# Nanobody design against a DUF167 domain-containing protein

The target is a DUF167 domain-containing protein from a Candidatus Dojkabacteria bacterium, possibly a single domain of it.

Target sequence: MIINVKVTTRSRKSDVKVSDGVYLVSLKSLPFKNKANIELINTLSSYFNVSKSSIKILRGLKSRHKLVEIKQDDT

Starting nanobody: QVQLVESGGGLVQAGGSLRLSCAASGSKLSKYNTGWYRQAPGKQRELVAAINSAGKLLYADSVKGRFTLSRDNAKNTVYLQMNSLKPEDTAVYYCNVISRRDYWGQGTQVTVSS

The site spans the target's N-terminal Met1, strand residues Val18, Tyr23 and Ile70, a helix ending in Tyr47 and Phe48, the adjoining Asn49, and an acidic tail from Gln72 to Asp74. The binder's CDR1 and CDR3 meet the tail, CDR2 meets the helix end, and the framework covers Met1 and Val18.

Numbering is sequential along each chain and follows no antibody scheme. All structures and binding changes here are computed, not measured.

## 1. Binder positions 32 and 99

The predicted effect of phenylalanine in place of Tyr32 (CDR1) and glycine in place of Ser99 (CDR3) is better binding than the starting design. Both remove a hydroxyl, and both hydrogen bonds to target Asp74 go. However, Phe32 still lies against target Gln72 and Asp74, Gly99 keeps the backbone pairing with Gln72, and binder Arg100 gains a backbone hydrogen bond to Asp74. Glycine's flexibility may help the loop settle against the tail. Both substitutions carry forward.

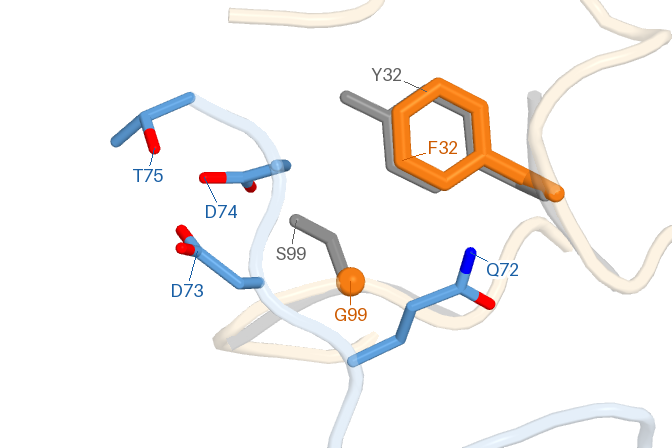
Phe32 and Gly99 near target Gln72 to Thr75, with old side chains gray, new ones orange and target residues blue. Throughout, dashed lines are the polar contacts of just the one model drawn; only those that persist from model to model count as bonds in the text.

## 2. Binder positions 98 and 100

Methionine in place of Ile98 and leucine in place of Arg100 appear, in the prediction, to impair binding severely. Ile98 sits among target Met1, Phe48, Ile70 and Lys71, while the Arg100 backbone bonds to target Gln72 and Asp74. The variant has no reliable placement, so contacts cannot explain the loss.

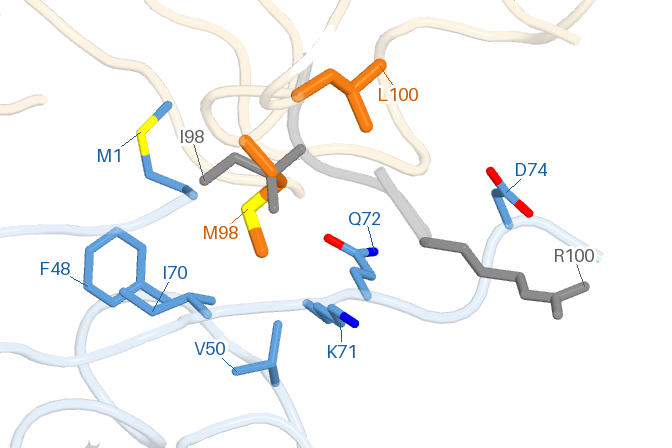
Met98 and Leu100 with target Met1, Phe48, Ile70, Gln72 and Asp74.

## 3. Binder positions 31 and 57

With leucine in place of Lys31 and methionine in place of Leu57, the binder is predicted to hold the target far less firmly. Lys31 bonds to target Gln72 through its backbone, and Leu57 only grazes target Tyr47. Neither side chain looks critical, and the variant's uncertain placement leaves the cause open.

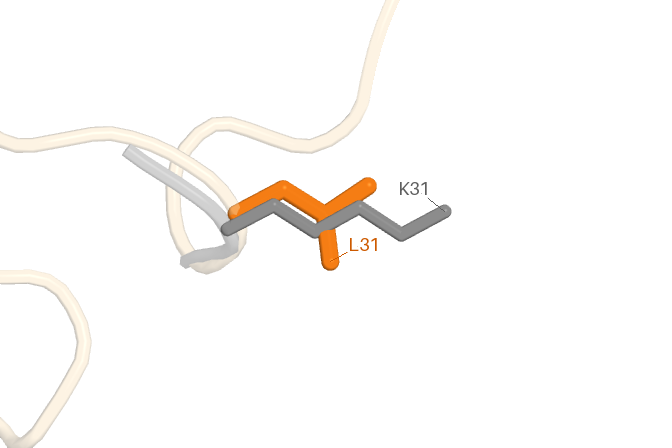
Leucine in place of binder Lys31, with no target residue close enough to draw.

## 4. Binder positions 33 and 57

For threonine in place of Asn33 and valine in place of Leu57, the computed change in binding is a large decrease. Asn33 rests on target Phe48 and hydrogen-bonds to its backbone, whereas Thr33 meets target Asn49, Val50 and Gln72. Val57 only brushes target Asn49. The binder shifts, and its framework loses packing on target Met1 and Val18, which the new contacts apparently cannot offset.

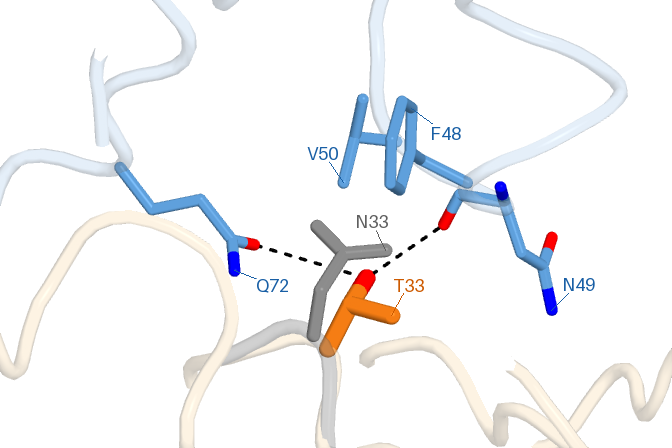
Threonine in place of Asn33, near target Phe48, Asn49, Val50 and Gln72.

## 5. Binder positions 56 and 58

Against the best design so far, tyrosine in place of Lys56 and asparagine in place of Leu58 likely lose heavily on predicted binding. Both original CDR2 residues lean on target Tyr47, and Leu58 also covers target Val18. No dependable complex emerges, but a polar amide plausibly suits that hydrophobic patch poorly.

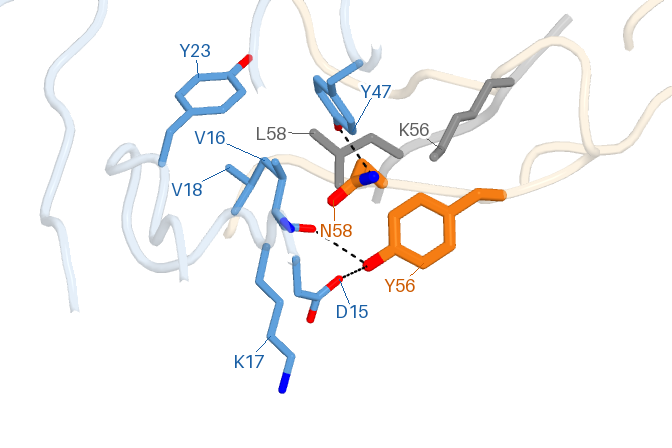
Tyr56 and Asn58 with target Val18, Tyr23 and Tyr47.

## 6. Binder positions 98 and 99

With glutamine in place of Ile98 and leucine in place of Gly99, modelled binding suffers greatly. The variant cannot be placed with confidence. Glutamine would bring a polar group against target Met1, Phe48 and Ile70, while leucine might disturb the backbone pairing with target Gln72.

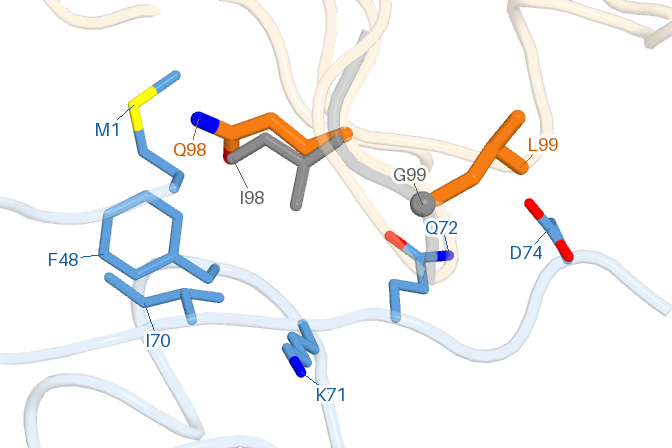
Gln98 and Leu99 with target Met1, Phe48, Ile70 and Gln72.

## 7. Binder positions 53 and 99

The predicted effect of alanine in place of Ser53 and threonine in place of Gly99 is a large reduction in binding. Alanine lacks the hydroxyl that bonds to target Asn49, and Thr99 loses the pairing with target Gln72. Binder Lys31 and Phe32 also leave the tail. Despite new hydrogen bonds elsewhere, this suggests that the tail is an important anchor.

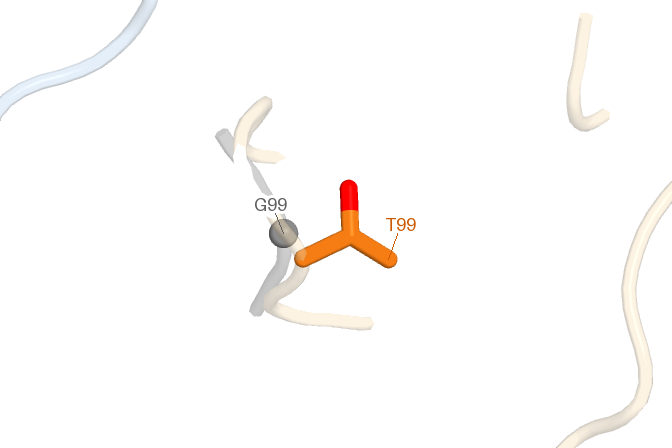
Threonine in place of binder Gly99, with no target residue within drawing range.

## 8. Binder positions 58 and 98

Valine in place of Leu58 and aspartate in place of Ile98 appear to weaken computed binding sharply. The variant's position is unresolved. Valine has less reach toward target Val18 and Tyr47, and aspartate would put a charge against target Met1, Phe48 and Ile70, which is probably costly.

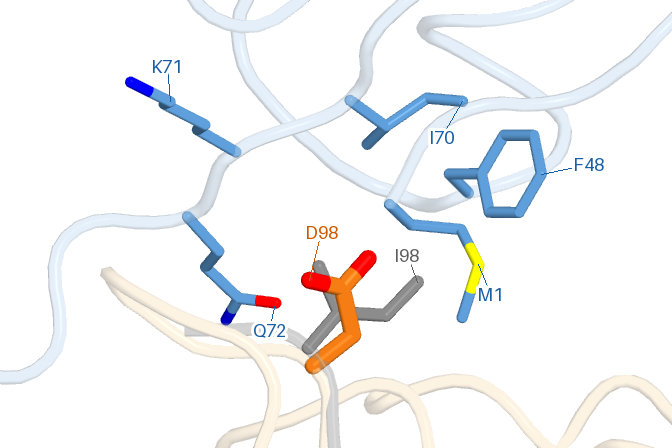
Aspartate in place of Ile98, beside target Met1, Phe48 and Ile70.

## 9. Binder positions 96 and 98

With tyrosine in place of Asn96 and methionine in place of Ile98, the binder is predicted to hold the target more firmly. Asn96 hardly reaches target Met1, whereas Tyr96 packs against it. Met98 keeps target Met1, Phe48 and Ile70 and trades Lys71 for Gln72. Fuller coverage of this hydrophobic cluster plausibly outweighs the loss of binder Arg100's backbone bond to target Asp74. Met98 also featured in variant 2, so its context evidently matters. Both substitutions carry forward.

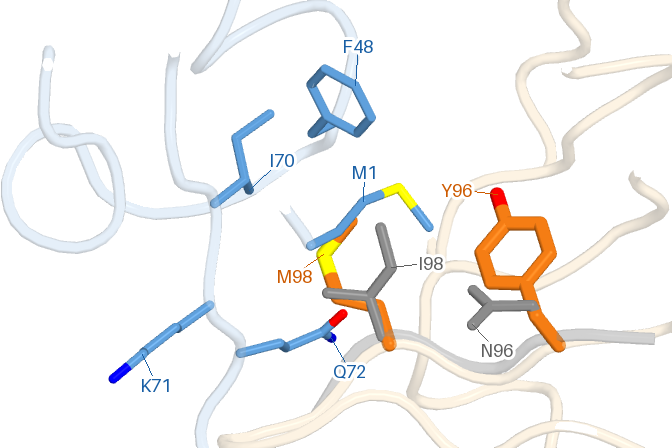
Tyr96 and Met98 with target Met1, Phe48, Ile70 and Gln72.

## 10. Binder positions 32 and 99

For methionine in place of Phe32 and glutamine in place of Gly99, predicted binding drops steeply. Met32 makes no lasting contact where the ring rested on target Gln72 and Asp74, and Gln99 loses the backbone pairing with Gln72. Binder Arg100 and Tyr103 both release target Asp74, again pointing to a loosened tail.

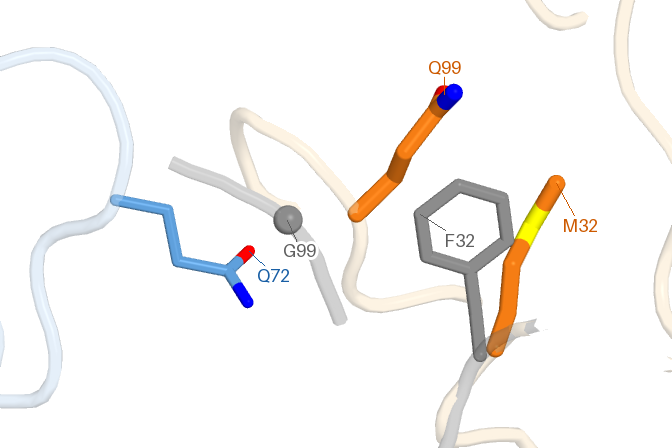
Met32 and Gln99 with target Gln72.

## 11. Binder positions 59 and 100

Against the best design so far, asparagine in place of Tyr59 and tyrosine in place of Arg100 likely lose by a wide margin in computed binding. Position 59 gives up a faint contact with target Val18. Tyr100 keeps the backbone pairing with target Gln72 but packs on Lys71 instead of Asp74. These modest changes do not explain so large a drop.

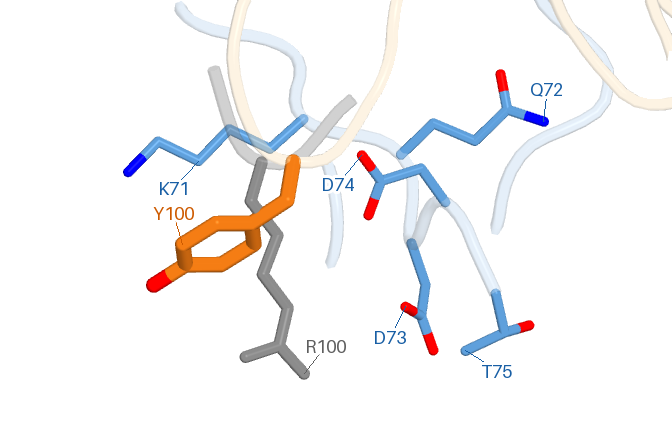
Tyrosine in place of Arg100, along target Lys71 to Thr75.

## 12. Binder positions 31 and 100

With tyrosine in place of Lys31 and glutamine in place of Arg100, predicted binding suffers badly. Both original residues bond to target Gln72 through backbone atoms, which the replacements also have. The variant finds no trustworthy arrangement, and the cause is unclear.

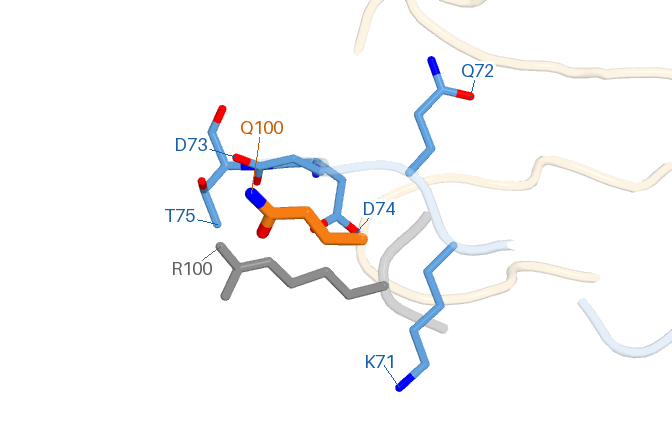
Glutamine in place of Arg100, along target Lys71 to Thr75.

## 13. Binder positions 52 and 59

The modelled effect of valine in place of Asn52 and threonine in place of Tyr59 is a large reduction in binding. Asn52 hydrogen-bonds to the backbone of target Tyr47 and rests on target Asn49, while Tyr59 is peripheral. No reliable complex forms, but valine's side chain cannot supply that hydrogen bond.

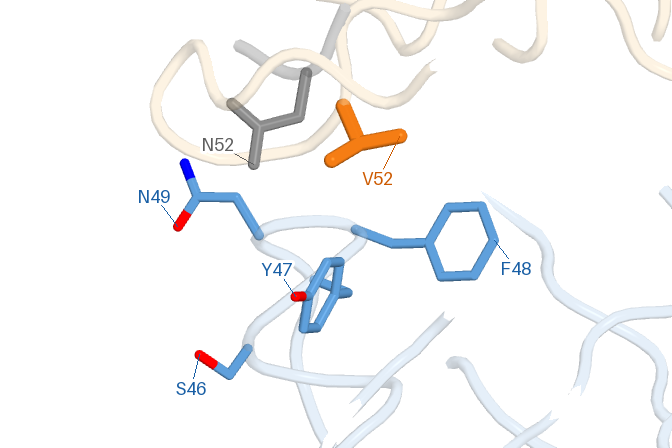
Valine in place of Asn52, beside target Ser46 to Asn49.

## 14. Binder positions 52 and 103

Glutamine in place of Asn52 and histidine in place of Tyr103 appear to impair predicted binding severely. The variant's placement is uncertain. Glutamine keeps the amide but may overshoot the target's Tyr47 backbone, and histidine may fall short of target Asp74, which Tyr103 hydrogen-bonds.

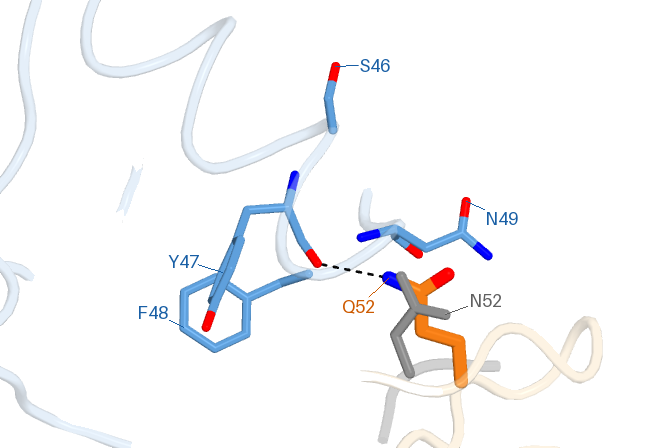
Glutamine in place of Asn52, beside target Ser46 to Asn49.

## 15. Binder positions 53 and 103

With phenylalanine in place of Ser53 and aspartate in place of Tyr103, the binder is expected to hold the target much less firmly. Phe53 exchanges the hydrogen bond to target Asn49 for packing on Tyr47, Phe48 and Asn49. Asp103 loses touch with target Asp74, perhaps through charge repulsion. Binder Lys56 gains a salt bridge to target Asp15, but binder Asp61 loses its backbone pairing with target Val18.

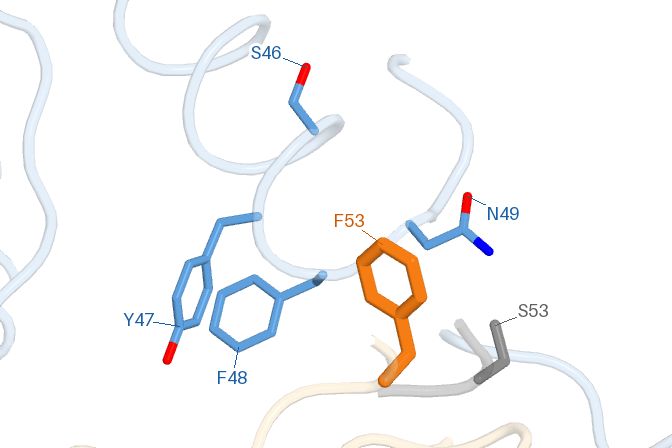
Phenylalanine in place of Ser53, beside target Ser46 to Asn49.

## 16. Binder positions 52 and 59

For serine in place of Asn52 and phenylalanine in place of Tyr59, the computed change in binding is a large decrease, with no dependable placement. Tyr59 only skims target Val18, and phenylalanine keeps its ring. Suspicion therefore falls on serine, which may be too short to reach the target's Tyr47 backbone.

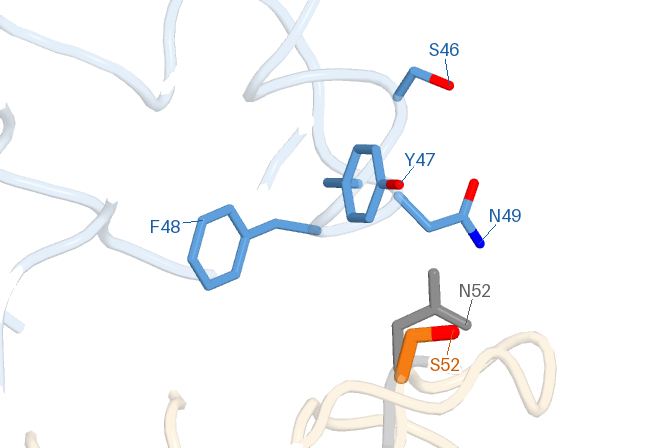
Serine in place of Asn52, beside target Ser46 to Asn49.

## 17. Binder positions 33 and 100

Against the best design so far, tyrosine in place of Asn33 and leucine in place of Arg100 likely win on predicted binding. Tyr33 gives up asparagine's side-chain hydrogen bonds but packs on target Phe48 and keeps its backbone bond to target Gln72. Leu100 retains the Gln72 pairing, lies along target Asp73 and Asp74, and restores the backbone bond to Asp74. Shape may matter more than positive charge here.

Binder Tyr37 gains a hydrogen bond to target Tyr23, though binder Leu58 leaves target Val18 and binder Glu46 comes near the like-charged target Asp20. Both substitutions are kept, so Met98 and Leu100, which fare poorly together in variant 2, are compatible in this setting.

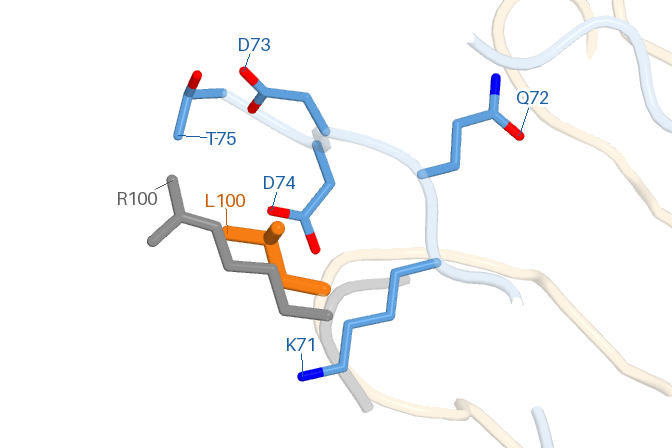
Leucine in place of Arg100, along target Lys71 to Thr75.

## The resulting design

Variant 17 is the best overall, combining Phe32, Tyr33, Tyr96, Met98, Gly99 and Leu100. It is predicted to bind far better than the start, with a confidently modelled interface.

Final sequence: QVQLVESGGGLVQAGGSLRLSCAASGSKLSKFYTGWYRQAPGKQRELVAAINSAGKLLYADSVKGRFTLSRDNAKNTVYLQMNSLKPEDTAVYYCYVMGLRDYWGQGTQVTVSS

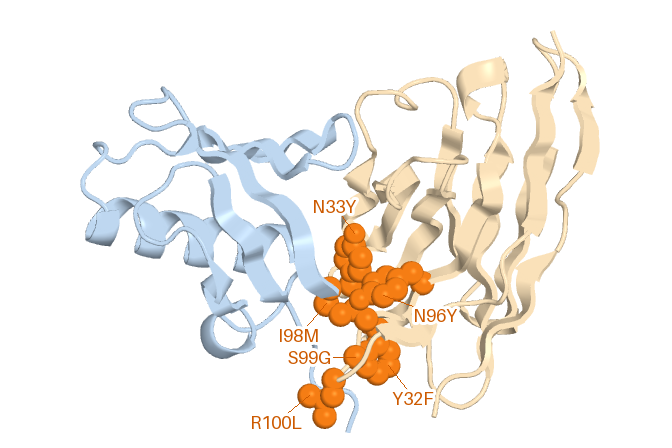
The final complex, with the target pale blue, the binder pale orange and side chains that differ from the start as orange spheres.

## What the predictions favor

Substitutions come in pairs throughout, so single-position preferences are inferences.

The predictions favor hydrophobic coverage of target Met1, Phe48 and Ile70, using aromatic side chains at binder positions 33 and 96 and methionine or isoleucine at 98. The target's tail is held largely by backbone hydrogen bonds, with glycine at binder position 99, a ring at 32, leucine or arginine at 100, and Tyr103 reaching target Asp74. At the target's helix end, they favor binder Asn52 and Ser53 bonding to Tyr47 and Asn49, with binder Leu58 on Tyr47.

They disfavor polar or charged residues at binder position 98, bulk at 99, shorter or polar residues at 58, and acid at 103. Every variant replacing Asn52 or Ser53 fares much worse, as does every one altering binder Lys31, Leu57 or Tyr59, so even slight contacts deserve caution.